The target is acyl carrier protein from Halobacteria: MSDNIGTAVDEIVSDRLQLDADAFDDETSFEEDLDAESLDIVELAEAVEATLGVHIPDDDLAELGTVGAFKEYVENHTE

The starting antibody Fv, numbered sequentially along each chain, is: VH: QVQLVESGGGVVQPGRSLRLSCAASGFTFSKYNMHWVRQAPGKGLEWVAIISERGRRKYYADSVKGRFTISRDNSKNTLHLQMNSLRAEDTAIYYCARDEGGFLRRFRPGDLDVWGQGTTVTVSS VL: QSVLTQPPSVSEAPRQRVTISCSGSSSNFDGKKINWYQQFPGKAPKLLIYYDDERASGVSDRFSGSKSGTSASLAISGLQSEDEAYYYCAAWDYSSVSPVFGGGTKLTVL

All structures here are computed models of the complex, and all outcomes are predictions drawn from them, not measurements.

The first mutant combines VH G55→F, VH R56→V and VL Y51→T. In the starting design, our initial reference, the G55 backbone hydrogen-bonds to target E37, R56 forms salt bridges with target E37 and D40, and Y51 hydrogen-bonds to target D59. The mutant ranks worse. It yields no reliable model of the complex, so the cost of removing a positive charge beside acidic residues is only a possible explanation.

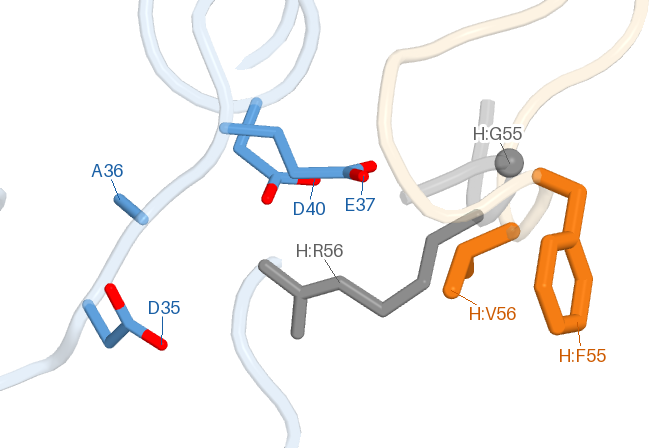
VH R56→V and G55→F near target D35, A36, E37 and D40, with old side chains gray, new ones orange and target residues blue. In every panel, a dashed line is a polar contact in that particular model; the text counts only contacts that most of the models share.

Next come VH R54→K and G102→L. R54 pairs with target D35 and lies against E37, while G102 only grazes target S38. Predicted binding is essentially unchanged, so the reference stays. Lysine keeps the salt bridge, and leucine packs against target S38 and I41. VH F107 loses its own contact with I41, suggesting that packing is merely traded.

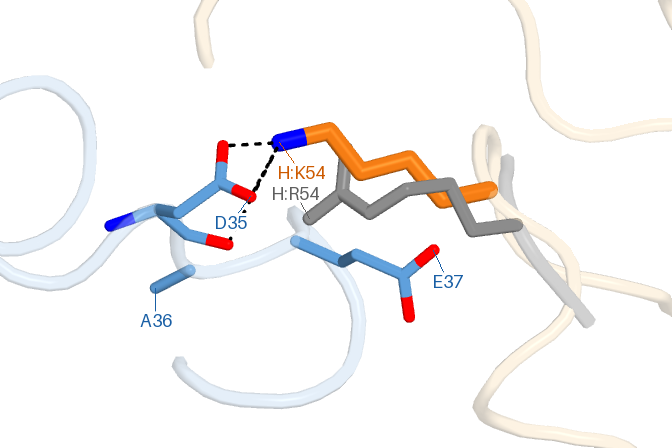
VH R54→K beside target D35, A36 and E37.

VH R54→K is now paired with VH S52→A, at a serine that hydrogen-bonds to target E37 and rests against E37 and L39. This mutant ranks better and becomes the reference. Alanine keeps the packing without the hydrogen bond. Nearby, the VH R57 backbone gains a bond to E37, and VH R56 shifts its charge pairing from target E37 and D40 to D35. The loop may settle better without the hydroxyl, though neither mutation is tested alone.

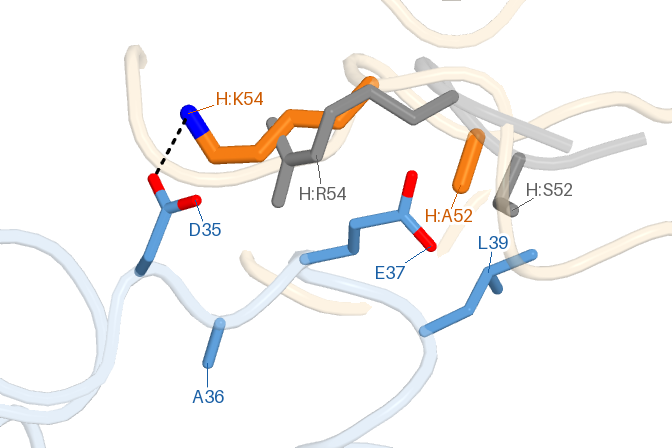
VH R54→K and S52→A with target D35, A36, E37 and L39.

VH N33→V replaces a hydrogen-bond partner of target S38, while VH A52→S returns serine to the spot against target E37 and L39. The predicted effect is negative. Serine regains its bond to E37, but the backbones of VH R56 and R57 lose theirs, and valine hardly reaches S38. Either loss could contribute.

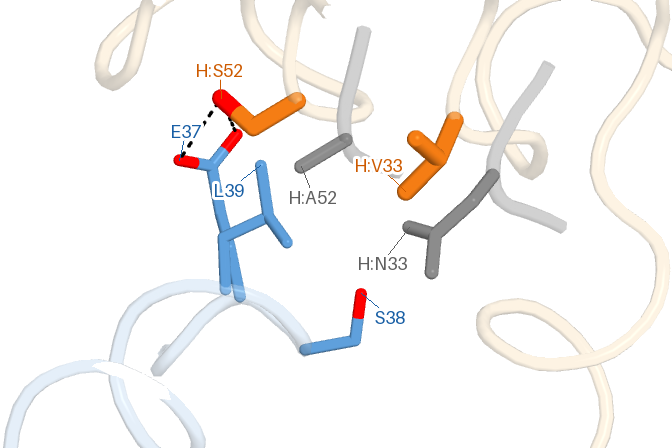
VH A52→S and N33→V near target E37, S38 and L39.

Another mutant carries VH A52→G, VH Y59→W and VL G31→R. Both A52 and Y59 touch target L39, Y59 also hydrogen-bonds to target E43, and G31 skims target D58. The set is predicted to be tolerated, without a gain, and is not kept. Glycine gives up most of the packing, and tryptophan holds L39 but loses the E43 bond. The arginine may compensate by pairing with target E49 and leaning on H55.

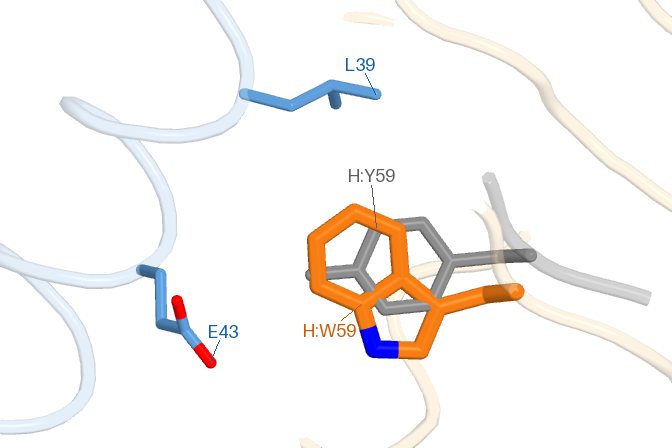
VH Y59→W beside target L39 and E43.

VH F103→N and R108→G arrive with VL K32→W. F103 spreads over target E31, A36, E37, S38 and I41. R108 pairs with target D58, touches L61 and bonds to the I56 backbone, whereas K32 has no stable partner. The mutant underperforms in silico. None of the new residues engages the target firmly, so the likely cost is the combined loss of a broad aromatic contact and a salt bridge.

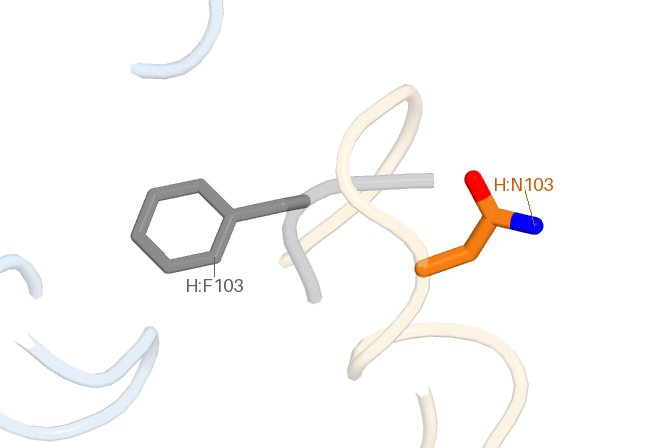
VH F103→N, with the old binder overlaid on the new pose and no target residue close enough to draw.

Consider VH F107→I with VL Y94→F. F107 sits on the hydrophobic patch of target I41, L61 and A62, while Y94 touches target V42 and E46 and hydrogen-bonds to D58. Predicted binding is improved, and both mutations enter the reference. Isoleucine covers the same patch and also reaches target S38. Phenylalanine retains the packing without the D58 bond, and VH R57 gains a salt bridge to target E43. A branched side chain may fit the patch better, but the credit belongs to the pair.

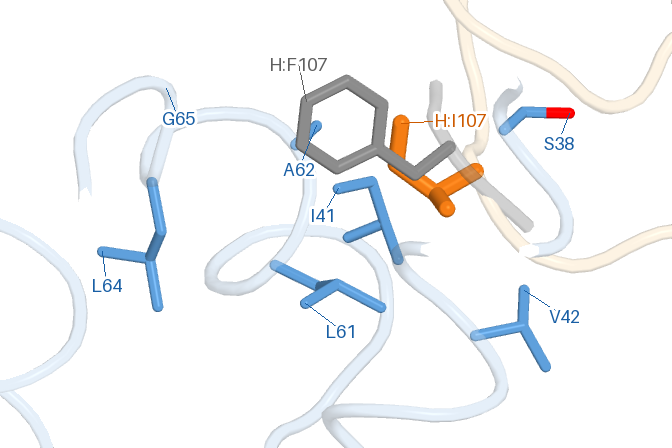
VH F107→I among target S38, I41, V42, L61 and A62.

VH R56→N and Y59→K follow. R56 holds target D35 by both side chain and backbone, and Y59 contacts target L39 and E43. This combination ranks worse. Lysine forms a salt bridge with E43 but leaves L39, and asparagine keeps only the contacts with target E37. The new charge pair apparently cannot repay what is lost at D35 and L39.

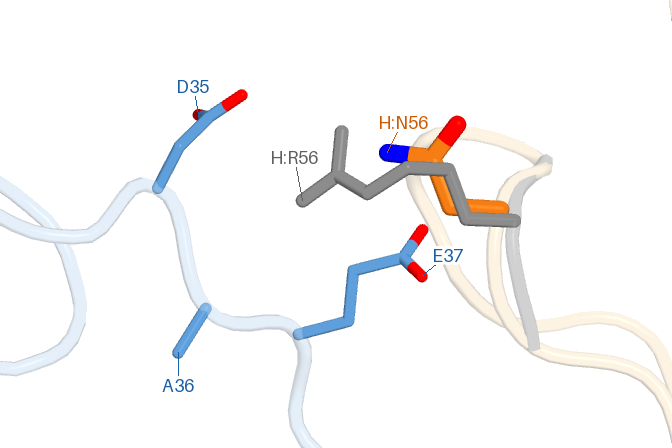
VH R56→N near target D35, A36 and E37.

VH E53→D shortens a residue that hydrogen-bonds to the side chain and backbone of target S38, and VH R56→I replaces a partner of target D35. Predicted binding is greatly reduced. Aspartate loses the S38 bonds yet stays near the like charge of target E37, while isoleucine lets go of D35. Glutamate's extra reach may be what makes an acid worthwhile here.

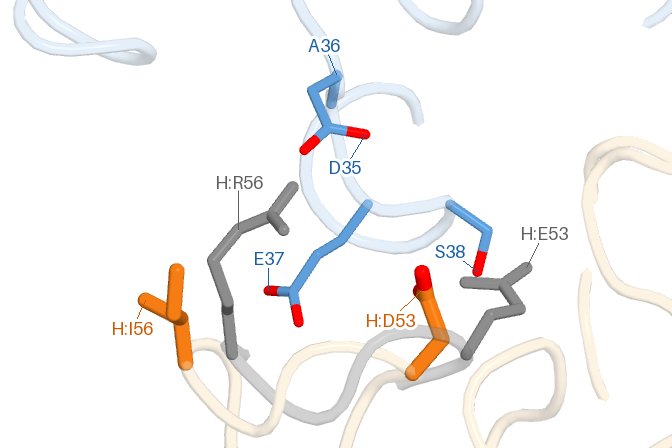
VH E53→D and R56→I with target D35, A36, E37 and S38.

The next mutant joins VH N33→I, K54→R and R56→K. N33 bonds to target S38, and both basic residues pair with target D35. The trio is predicted to be severely damaging. Isoleucine exchanges the S38 bond for packing on target L39. The salt bridges survive, but K56 misses the D35 backbone and VH F103 slips off target E31 and A36. Conserving charge seems insufficient to preserve the surrounding fit.

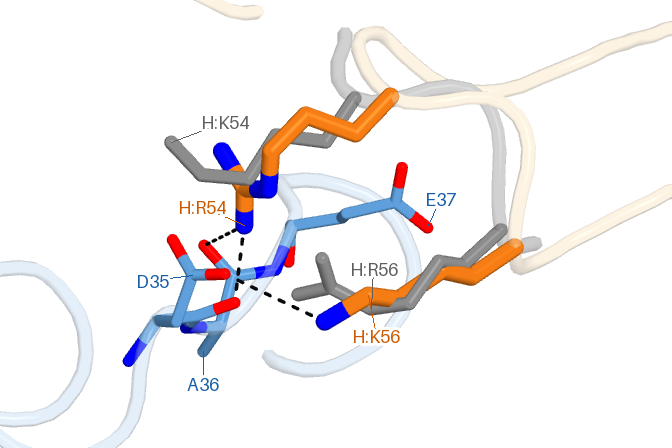
VH K54→R and R56→K beside target D35, A36 and E37.

VH N33→V and A52→S are tried again on the present reference, where N33 bonds to target S38 and A52 meets E37 and L39. The mutant ranks far worse. Valine again forfeits the S38 bond, and as serine bonds to E37, the VH R57 backbone releases it. A new hydrogen bond may bring little when it displaces another.

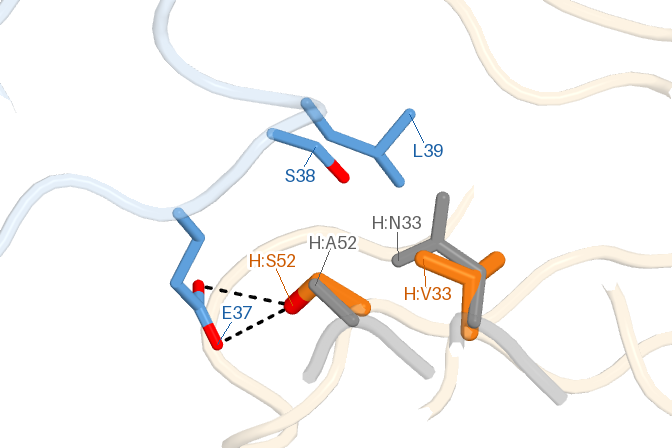
VH A52→S and N33→V against target E37, S38 and L39.

VH A52→N puts a larger, polar group where alanine meets target E37 and L39, and VH G102→L enlarges the glycine next to target S38. The predicted effect is strongly negative. No dependable pose emerges, so crowding at position 52 remains a guess.

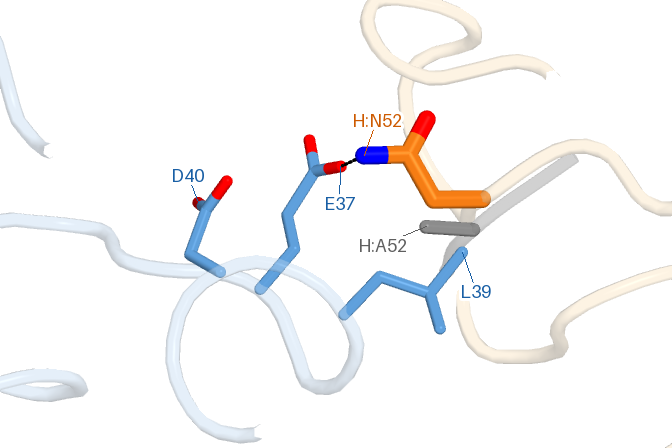
VH A52→N near target E37, L39 and D40.

The same two sites then receive VH A52→S and G102→L. Predicted binding is reduced. Leucine lies across target S38, I41, L61 and A62, and serine bonds to E37. However, VH N33 loses S38, and the backbones of VH R56 and R57 lose their bonds to E37. The added hydrophobic contact seems not to cover the damage to this polar network.

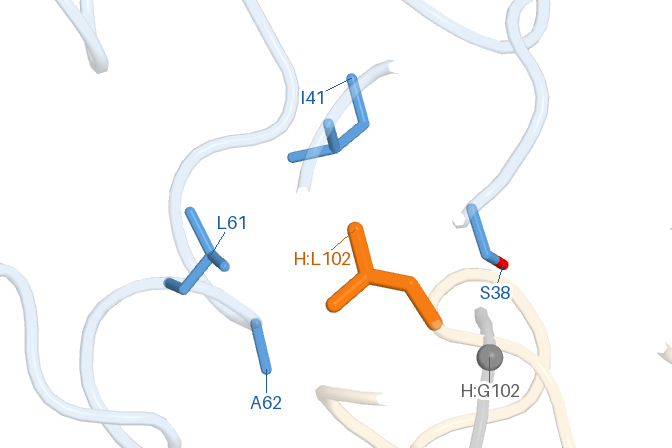
VH G102→L among target S38, I41, L61 and A62.

VH G110→Y, VL W92→Y and VL P99→M alter positions with no lasting target contact in the reference. The mutant outperforms it in silico, and all three mutations are carried forward. Y110 hydrogen-bonds to and packs against target D58, while VH R108 shifts some packing from D58 to V42 and loses a salt bridge to E46. The new D58 contact is a plausible cause, although the VL residues, still off the target, could help indirectly.

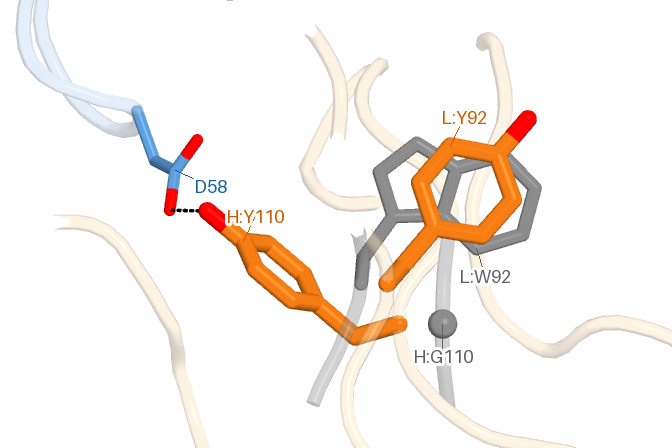
VH G110→Y and VL W92→Y with target D58.

VH K54→R and R56→K now swap the two partners of target D35, with VH N33 left intact. This mutant ranks far worse. Both residues keep their contacts, and R54 even adds a bond to the backbone of target A36, so the local contacts do not explain the drop. The cost may lie with neighbors: VH R57 loses packing on target E37 and E43, and VH F103 on E31.

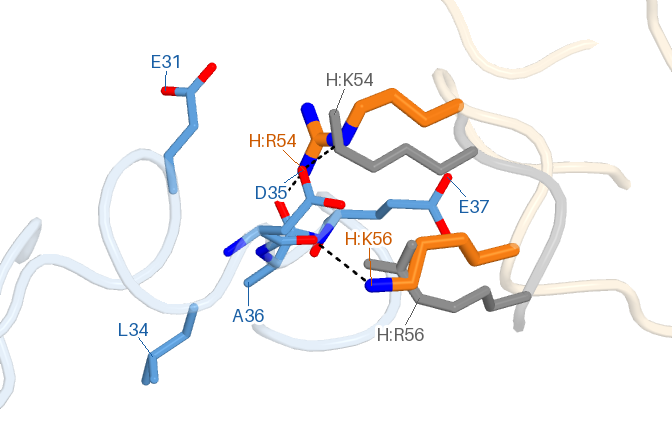
VH K54→R and R56→K near target E31, L34, D35, A36 and E37.

VH K54→R is also combined with VH D99→T. K54 engages target D35 and E37, whereas D99 makes no persistent target contact. Predicted binding is sharply reduced. Arginine again reaches the A36 backbone and threonine stays off the target, while VH E53 loses packing on target S38 and VH R108 its bond to I56. Either mutation might disturb the loops, and arginine cannot be blamed alone.

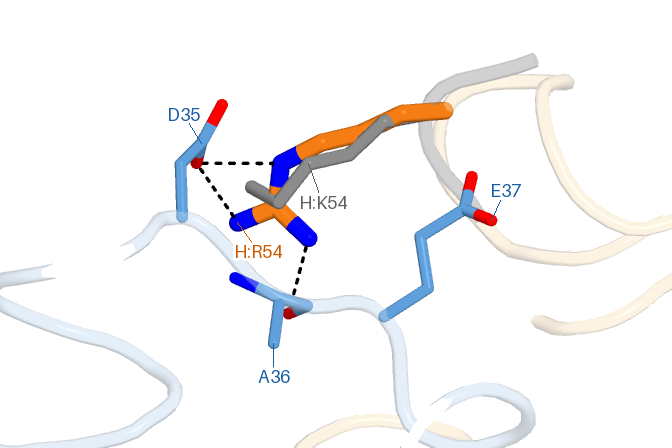
VH K54→R beside target D35, A36 and E37.

The best design carries VH S52→A, R54→K, F107→I and G110→Y with VL W92→Y, Y94→F and P99→M. It ranks far better than the start, and its interface is modeled with confidence. Its sequence is: VH: QVQLVESGGGVVQPGRSLRLSCAASGFTFSKYNMHWVRQAPGKGLEWVAIIAEKGRRKYYADSVKGRFTISRDNSKNTLHLQMNSLRAEDTAIYYCARDEGGFLRRIRPYDLDVWGQGTTVTVSS VL: QSVLTQPPSVSEAPRQRVTISCSGSSSNFDGKKINWYQQFPGKAPKLLIYYDDERASGVSDRFSGSKSGTSASLAISGLQSEDEAYYYCAAYDFSSVSMVFGGGTKLTVL

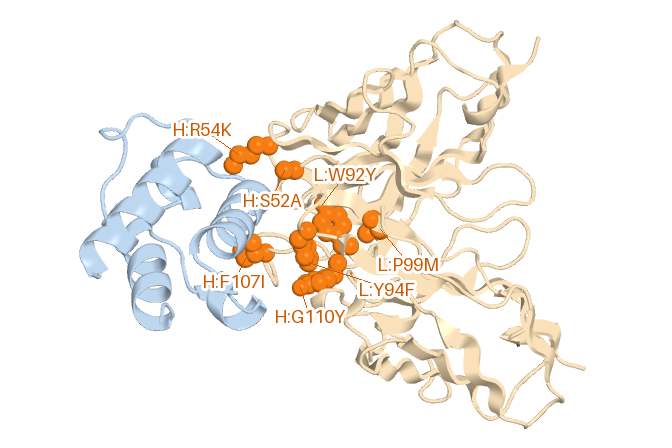
The final complex, with the target pale blue, the binder pale orange and side chains that differ from the start as orange spheres.

The predictions favor a binder that meets this acidic target with carefully placed positive charges: VH K54 and R56 at target D35, VH R57 at D40 and E43, and VH R108 at D58. They also favor hydrogen-bonding side chains, with VH N33 and E53 at target S38, VH Y59 at E43, and VH Y110 and VL Y51 at D58. Nonpolar packing comes from a small alanine at VH 52 against target E37 and L39, an aromatic ring at VH 103 over A36 to S38, and isoleucine at VH 107 on I41, L61 and A62.

Because the mutations come in groups, the warnings apply to combinations. The predictions disfavor those that make VH 33 hydrophobic, put a polar residue at VH 52, shorten VH E53, replace VH R56, or strip VH F103 and R108. They also disfavor those that return arginine to VH 54, even though the charge there is conserved.